# A nanobody against an unannotated bacterial protein

The target was an unannotated protein from bacteria, possibly a single domain of it.

Target sequence: MVFLNPQFSDAVKYVRKSAMQLSSKMRFSSAQLLAMFGTDLYLRNANHANAMAQRLYSGIKDIPGVSINGGPQANALFPILAPEVIERLQSQFKFYVWNHLTGQVRWMCSWDTTEQDVDMFVAAVTAECAR

Starting nanobody, numbered sequentially along the chain: QVQLQESGGGSVQAGGSLRLSCVASGSSISNYTVDWYRQAPGKQRELVAGISSSGRTLYGDFVKGRFTISRDNAKNTVYLQMDSLKPEDTAVYYCAAIRRFIVGPTSEYWGHGTQVTVSS

This is the structural model for those sequences.
């Protein structure tokens, strides 16, 4: 819950805008979320985001240089990478560094993430870790 | 690099229909998510609808099946068909093109808005 209490004005507003129907309500039970949003479309979009996170996990879990303990938490992964790998990836992609002390990042998929997006990102992670 | 121009707004009686267009220039938006937002006087801007590059859609709760978002990538255009309009739908409607890859800060481009007025 505390990590959902936004202190990052523009980033939180943007994340809420992009993932409003998916992530900001995750602290409610599944039955409460279904009652609140109530549409088959919302559920399909949430399931898609989670499926893309699972695809991302499957693509990166065995890459040397990626440290991850278990599969996705809903639509997000929290792997640990070396600082130079993070720097090179952030020159190509925008993502949140969750813990700067450990090198833990947050990679989060959304309703609009495509399989191609995931596959391209996995290829980039593979390449940067191999350097 | 992307410029967005909304059109199709105007005045309509309650129960009527309007079709908004968001035409992009400068670059193709085929790989962009495109959202429609609206803002009424004294209210916060709110998401109306969104369509991903793959054609997935989402809608704000207040839409309740009355609006339909669609895209025509050959014309570099996204549409919002608005049916069963209510006075509460009166607002300036904005389109936004968003390129994101893994959720986080992304580039976004905004149109200037088009007024929709629904009289009772």
């Amino acid at each position: 819950m505390v990590f959902l209490n936004p202190q990052f004005s523009d980033a939180v507003k943007y994340v809420r805008k992009s993932a409003m129907q998916l992530s900001s309500k995750m602290r409610f039970s599944s039955a409460q979320l279904l009652a609140m949003f109530g549409t088959d479309l919302y559920l399909r979009n949430a399931n898609h985001a989670n499926a893309m996170a699972q695809r991302l996990y499957s693509g990166i879990k065995d890459i040397p240089g990626v440290s991850i303990n278990g599969g996705p938490q809903a639509n997000a992964l929290f792997p640990i990478l070396a600082p130079e790998v993070i720097e090179r990836l952030q020159s190509q992609f925008k993502f949140y560094v969750w813990n700067h002390l450990t090198g833990q990042v947050r990679w989060m998929c959304s309703w609009d993430t495509t399989e191609q997006d995931v596959d391209m990102f996995v290829a980039a992670v593979t390449a940067e870790c191999a350097r | 690099q992307v410029q967005l121009q909304e059109s199709g707004g105007g005045s309509v009686q309650a129960g009527g229909s309007l079709r908004l267009s968001c035409v992009a220039s400068g670059s193709s938006i085929s790989n962009y998510t495109v959202d429609w937002y609206r803002q009424a006087p004294g209210k916060q801007r709110e998401l109306v609808a969104g369509i991903s590059s793959s054609g997935r859609t989402l809608y704000g709760d207040f839409v309740k099946g009355r609006f339909t978002i669609s895209r025509d990538n050959a014309k570099n255009t996204v549409y919002l068909q608005m049916d069963s309009l209510k006075p509460e739908d009166t607002a300036v409607y904005y389109c936004a093109a968003i390129r994101r890859f893994i959720v986080g800060p992304t580039s976004e481009y905004w149109g200037h808005g088009t007024q929709v007025t629904v009289s009772s």

Every structure and binding effect described here was predicted by computation, not measured.

## CDR3 and the target loops around Lys94 and Asp112

Upon the replacements V103D and T106E, the complex was predicted to form more readily. In the binder's CDR3, Val103 had only grazed the target. In a shifted pose, Asp103 formed a salt bridge with target Arg106, packed on Phe95 and hydrogen-bonded to the Met108 backbone. Glu106, unlike the threonine before it, engaged target Phe93 and the Lys94 backbone. Binder Arg99 also gained a salt bridge with target Asp117, and binder Gly104 a backbone hydrogen bond with Lys94. Polar pairing probably anchored the loop, and this design became the baseline.

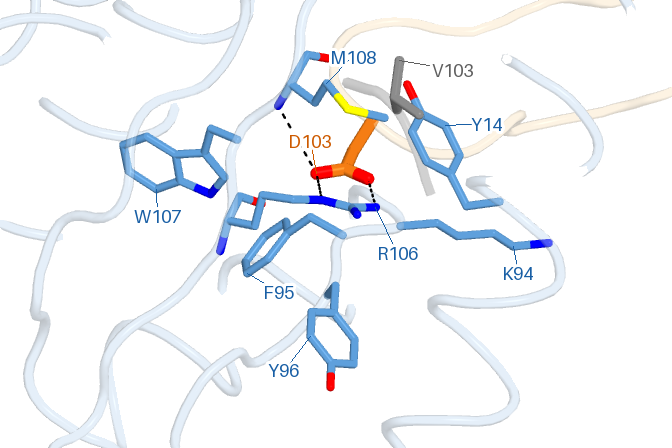
V103D near target Phe95, Arg106 and Met108, with the old side chain gray, the new one orange and target residues blue. The close-ups each come from a single predicted structure, whose polar contacts are dashed; the description keeps to bonds found in a majority of the models.

The computed binding verdict for T33N with S53H was much worse. Thr33 in CDR1 had packed on target Trp111 and Asp112 and hydrogen-bonded to the latter, while Ser53 in CDR2 had brushed Thr114. No reliable pose emerged, so lost bonding or crowding could only be suspected.

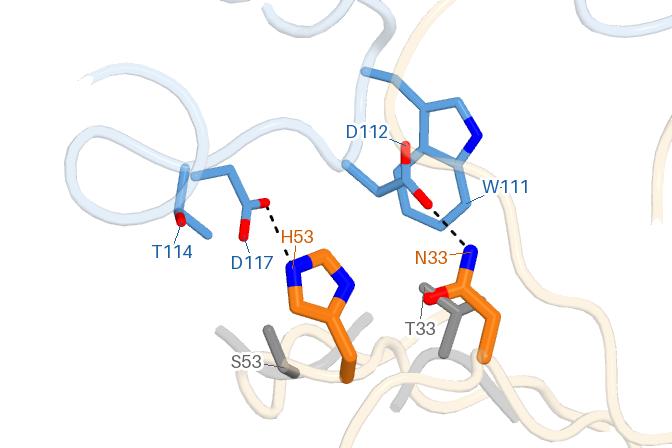
T33N and S53H near target Trp111, Asp112 and Thr114.

Together, I98W and G104P made the binder far less sticky in the prediction. Trp98 lost isoleucine's faint contact with target Gln21. Proline has no amide hydrogen and restricts the backbone, which may explain why the hydrogen bond from position 104 to target Lys94 vanished. The pose moved, and binder Arg99 lost its salt bridge.

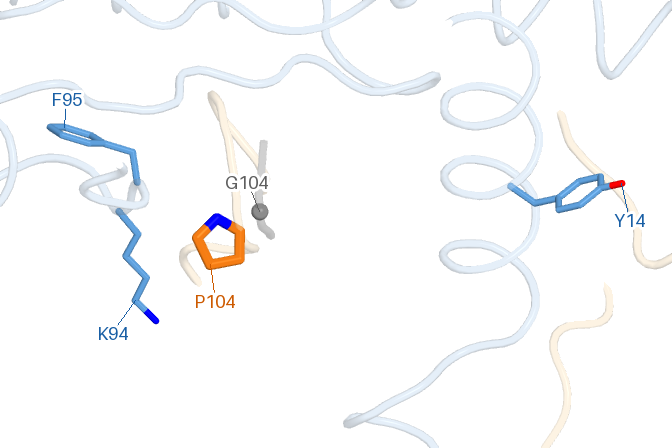
G104P beside target Lys94 and Phe95.

## CDR2 and target Trp111

With S52R and I98A, the modelled complex formed far less readily. The binder's small Ser52 had nestled against target Trp111 and Asp112, whereas Ile98 had been peripheral. The pair yielded no trustworthy pose, and this design alone could not apportion the loss.

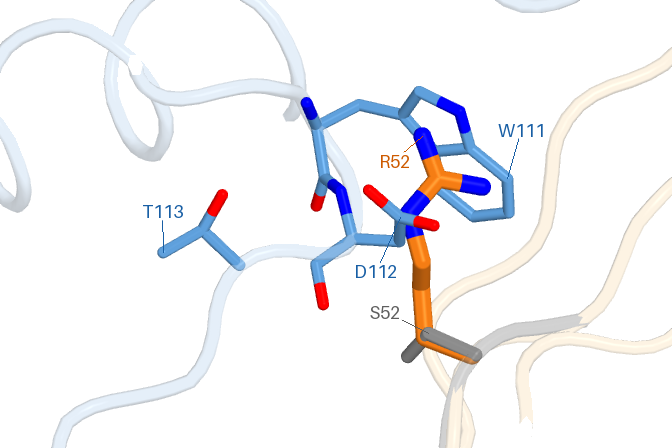
S52R laid onto the baseline pose, near target Trp111, Asp112 and Thr113.

For R56Q with G104V, predicted binding worsened. Binder Gln56 still packed on target Trp111 but lost arginine's hydrogen bond and packing with His48, perhaps for lack of reach. Val104 kept the backbone bond to target Lys94, although the pose shifted and binder Ile102 left Met108.

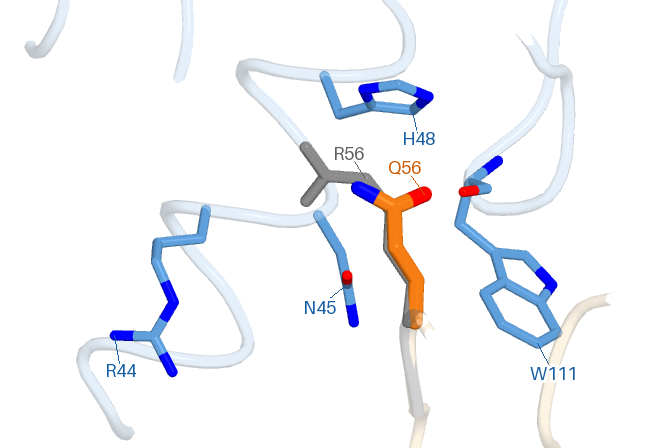
R56Q near target His48 and Trp111.

S52I and I102L left the binder much less sticky in the model. Ile52 touched the same target residues as serine, but the neighbouring bond from binder Thr33 to target Asp112 disappeared. Ile102 had occupied a hydrophobic site formed by target Leu56, Trp107, Met108, Val118 and Phe121. Leucine, which branches differently, kept only Trp107 and Phe121 and added Phe95. As the pose moved, binder Asp103 traded its backbone bond with Met108 for one with Lys94. Either change of shape could have disturbed the fit.

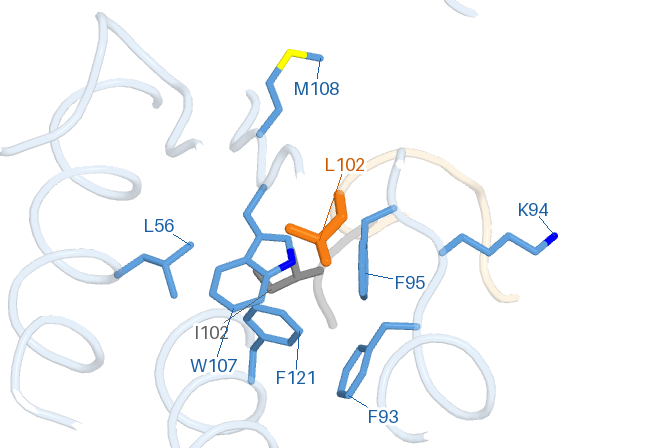
I102L among target Leu56, Phe95, Trp107, Met108 and Phe121.

Upon S52R alone, the complex was predicted to form far less readily, again without a dependable pose. This replacement was thus sufficient for a large loss. Although nearby target Asp112 offered an opposite charge, the space serine occupied was probably too tight for arginine.

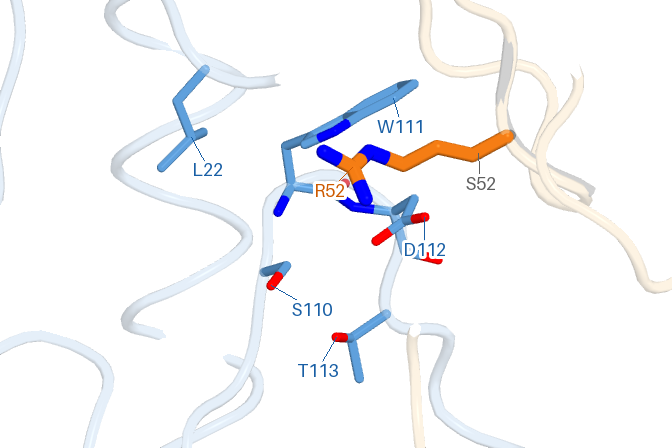
S52R laid onto the baseline pose, beside target Ser110, Trp111 and Asp112.

## Packing and charge around target Asp117 and Trp111

The predicted verdict on F101I was improved binding. Binder Ile101 packed on target Phe93, Asp117 and Met120, as phenylalanine had. The pose adjusted: binder Asp103 gained packing on Met108 and a hydrogen bond to the Tyr96 backbone, while Ile102 lost Met108. A smaller hydrophobic side chain may have let CDR3 settle more comfortably. This design became the baseline.

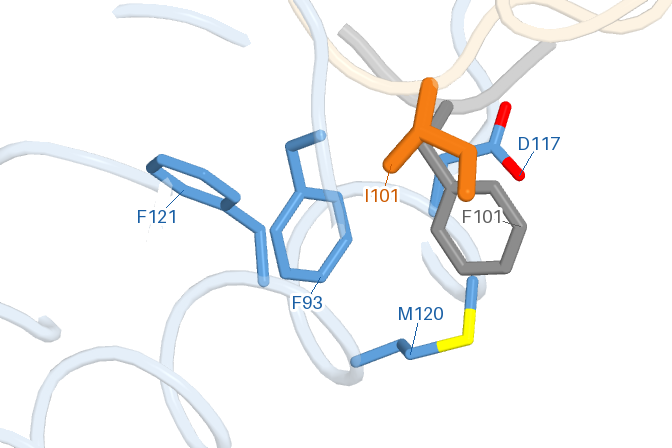
F101I near target Phe93, Asp117 and Met120.

S54D and L58R, both in CDR2, rendered the binder stickier in the prediction. Asp54 packed on target Thr114, which serine had scarcely reached, and Arg58 took over leucine's contact with Trp111 in a shifted pose. Arginine can lie favorably against an aromatic ring, but the contacts did not establish which replacement helped. Both were carried into the baseline.

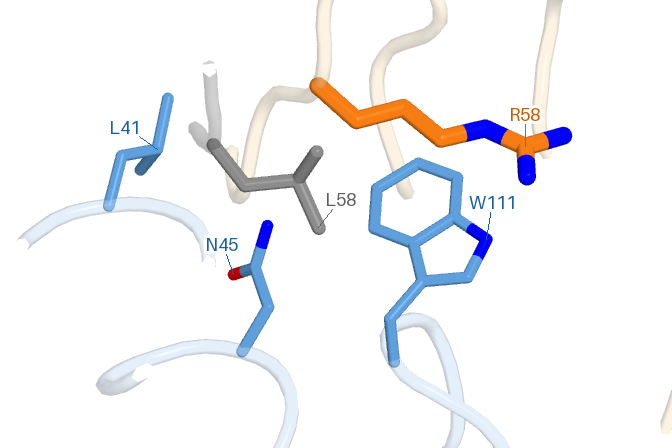
L58R near target Leu41, Asn45 and Trp111.

After R99V and R100Y, the computed complex formed much less readily. These CDR3 arginines had made salt bridges with target Asp117 and Asp112, respectively. Val99 made no lasting contact, and Tyr100 only skimmed the aspartates. Leaving this acidic patch without either positive partner was a plausible cause.

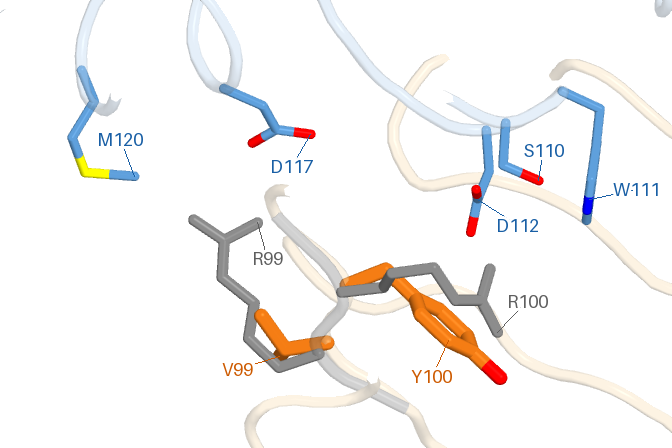
R99V and R100Y near target Asp112 and Asp117.

For R100S with P105I, predicted binding held about steady. Binder Ser100 gave up the salt bridge to target Asp112, and Ile105 grazed Lys94 just as proline had. That bridge therefore looked dispensable, suggesting that the preceding loss owed more to removing Arg99, adding tyrosine's bulk or losing both charges. The baseline was kept.

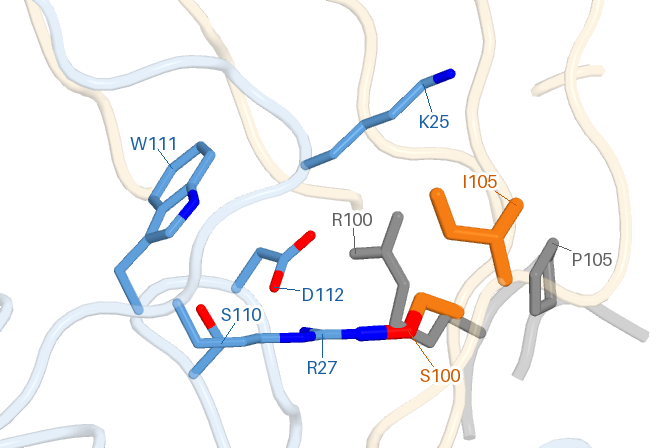
R100S and P105I, with target Ser110, Trp111 and Asp112 drawn.

## The edges of the CDR contacts

D54E and P105A left the modelled binder about as sticky as the baseline, which stayed in place. Glu54 preserved the negative charge and the packing on target Thr114, and Ala105 remained at the fringe of Lys94. Binder Asp103 lost its bond to target Tyr96 at no evident cost.

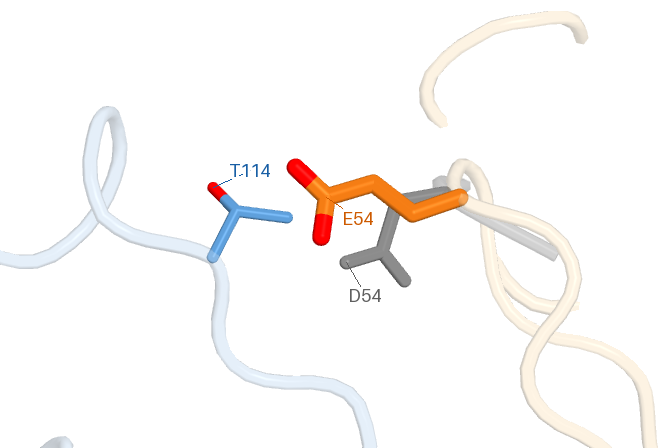
D54E beside target Thr114.

Upon S52T and Y59R, the complex was expected to form less readily. Thr52 still met target Trp111 and Asp112, and Arg59 still met Leu41. However, binder Asp54 left Thr114, and binder Arg56 exchanged packing on Trp111 for a bond to its backbone. The added methyl at 52 may have nudged CDR2, or arginine may have suited the hydrophobic Leu41 less well than tyrosine.

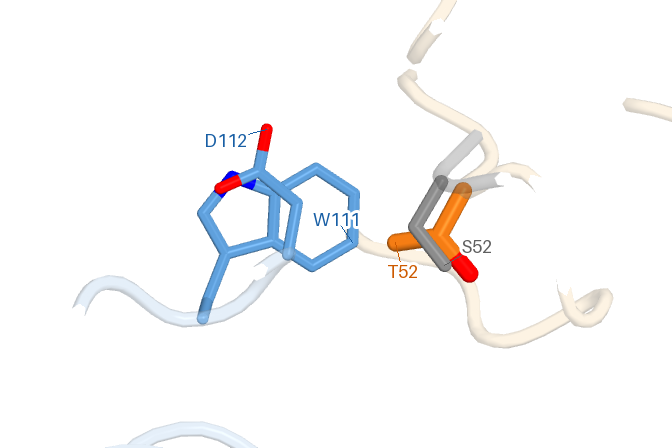
S52T beside target Trp111 and Asp112.

The computed verdict for G50N with P105Y was worse binding. Asn50 pressed on target Trp111, which glycine had hardly touched, while Tyr105 stayed marginal. The pose shifted, separating binder Tyr59 from Leu41 and costing binder Asp103 its Tyr96 bond and Met108 packing. Since position 105 had tolerated other residues, crowding at 50 seemed likelier, though tyrosine could not be excluded.

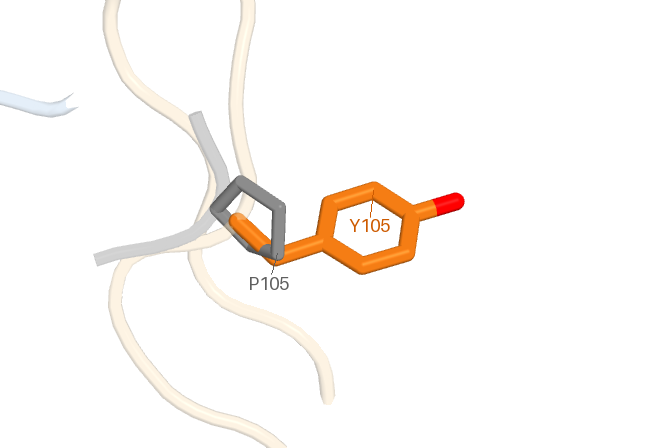
P105Y, with no target residue close enough to be drawn.

T33Q and D54N made the binder less sticky in the prediction. Gln33 kept threonine's packing on target Trp111 and Asp112 but lost the hydrogen bond, perhaps because its polar group sat too far out. Asn54 still packed on Thr114, without a charge. Either loss could have mattered.

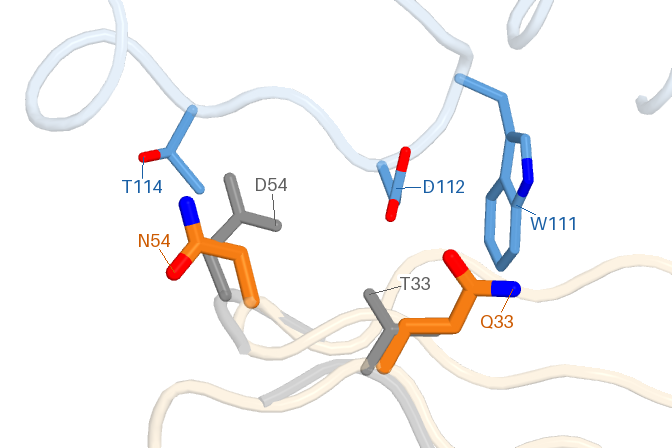
T33Q and D54N near target Trp111, Asp112 and Thr114.

Upon E106T, the complex was predicted to form about as readily, and Glu106 was retained. The restored binder threonine merely brushed target Gln92, Phe93 and Lys94, giving up glutamate's packing and hydrogen bond. Their apparent dispensability suggested that V103D had driven the first gain, although the background had since changed.

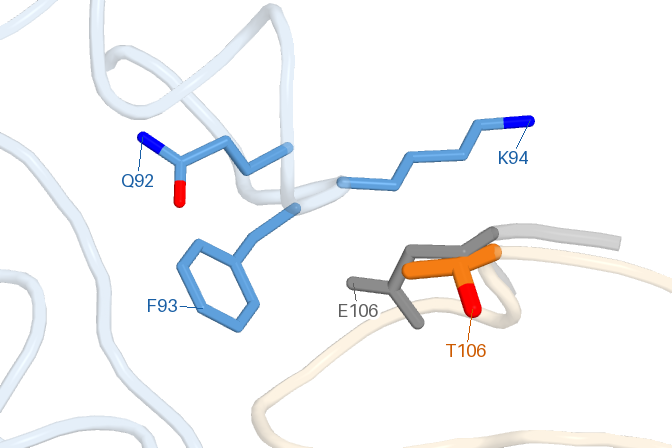
E106T near target Gln92, Phe93 and Lys94.

## What the predictions favored

The best design carried S54D, L58R, F101I, V103D and T106E. It had a confidently modelled interface and far better predicted binding than the start.

Its sequence: QVQLQESGGGSVQAGGSLRLSCVASGSSISNYTVDWYRQAPGKQRELVAGISSDGRTRYGDFVKGRFTISRDNAKNTVYLQMDSLKPEDTAVYYCAAIRRIIDGPESEYWGHGTQVTVSS

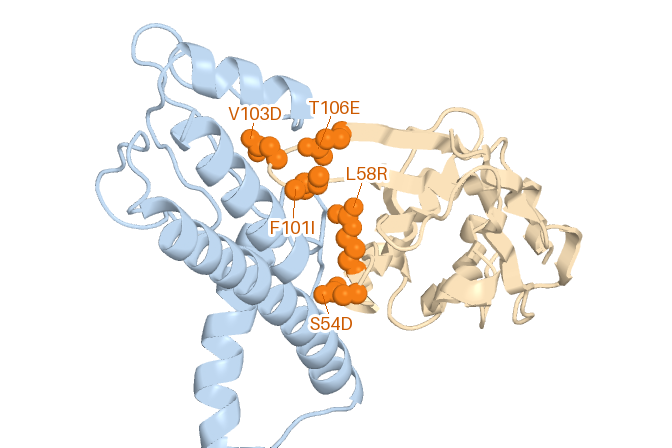
The whole final complex, with the target pale blue, the binder pale orange and side chains that differ from the start as orange spheres.

In CDR3, the predictions favored aspartate at 103, paired with target Arg106 and the Met108 backbone, and isoleucine over phenylalanine at 101. The best design also kept Ile102 against target Trp107 and Phe121, Arg99 opposite Asp117, and a flexible Gly104 bonded to Lys94. Positions 105 and 106 appeared more forgiving, as did 100 when given serine.

Around target Trp111 and Asp112, the predictions favored small binder residues: Gly50, Ser52 and a hydrogen-bonding Thr33. Farther out, they favored an acidic residue at 54, arginines at 56 and 58, and Tyr59 against target Leu41, though these preferences came from paired replacements. The clearest thing to avoid was arginine at 52. Other enlargements at 33, 50 or 52, proline at 104, leucine at 102 and removal of both CDR3 arginines also accompanied weaker predicted binding.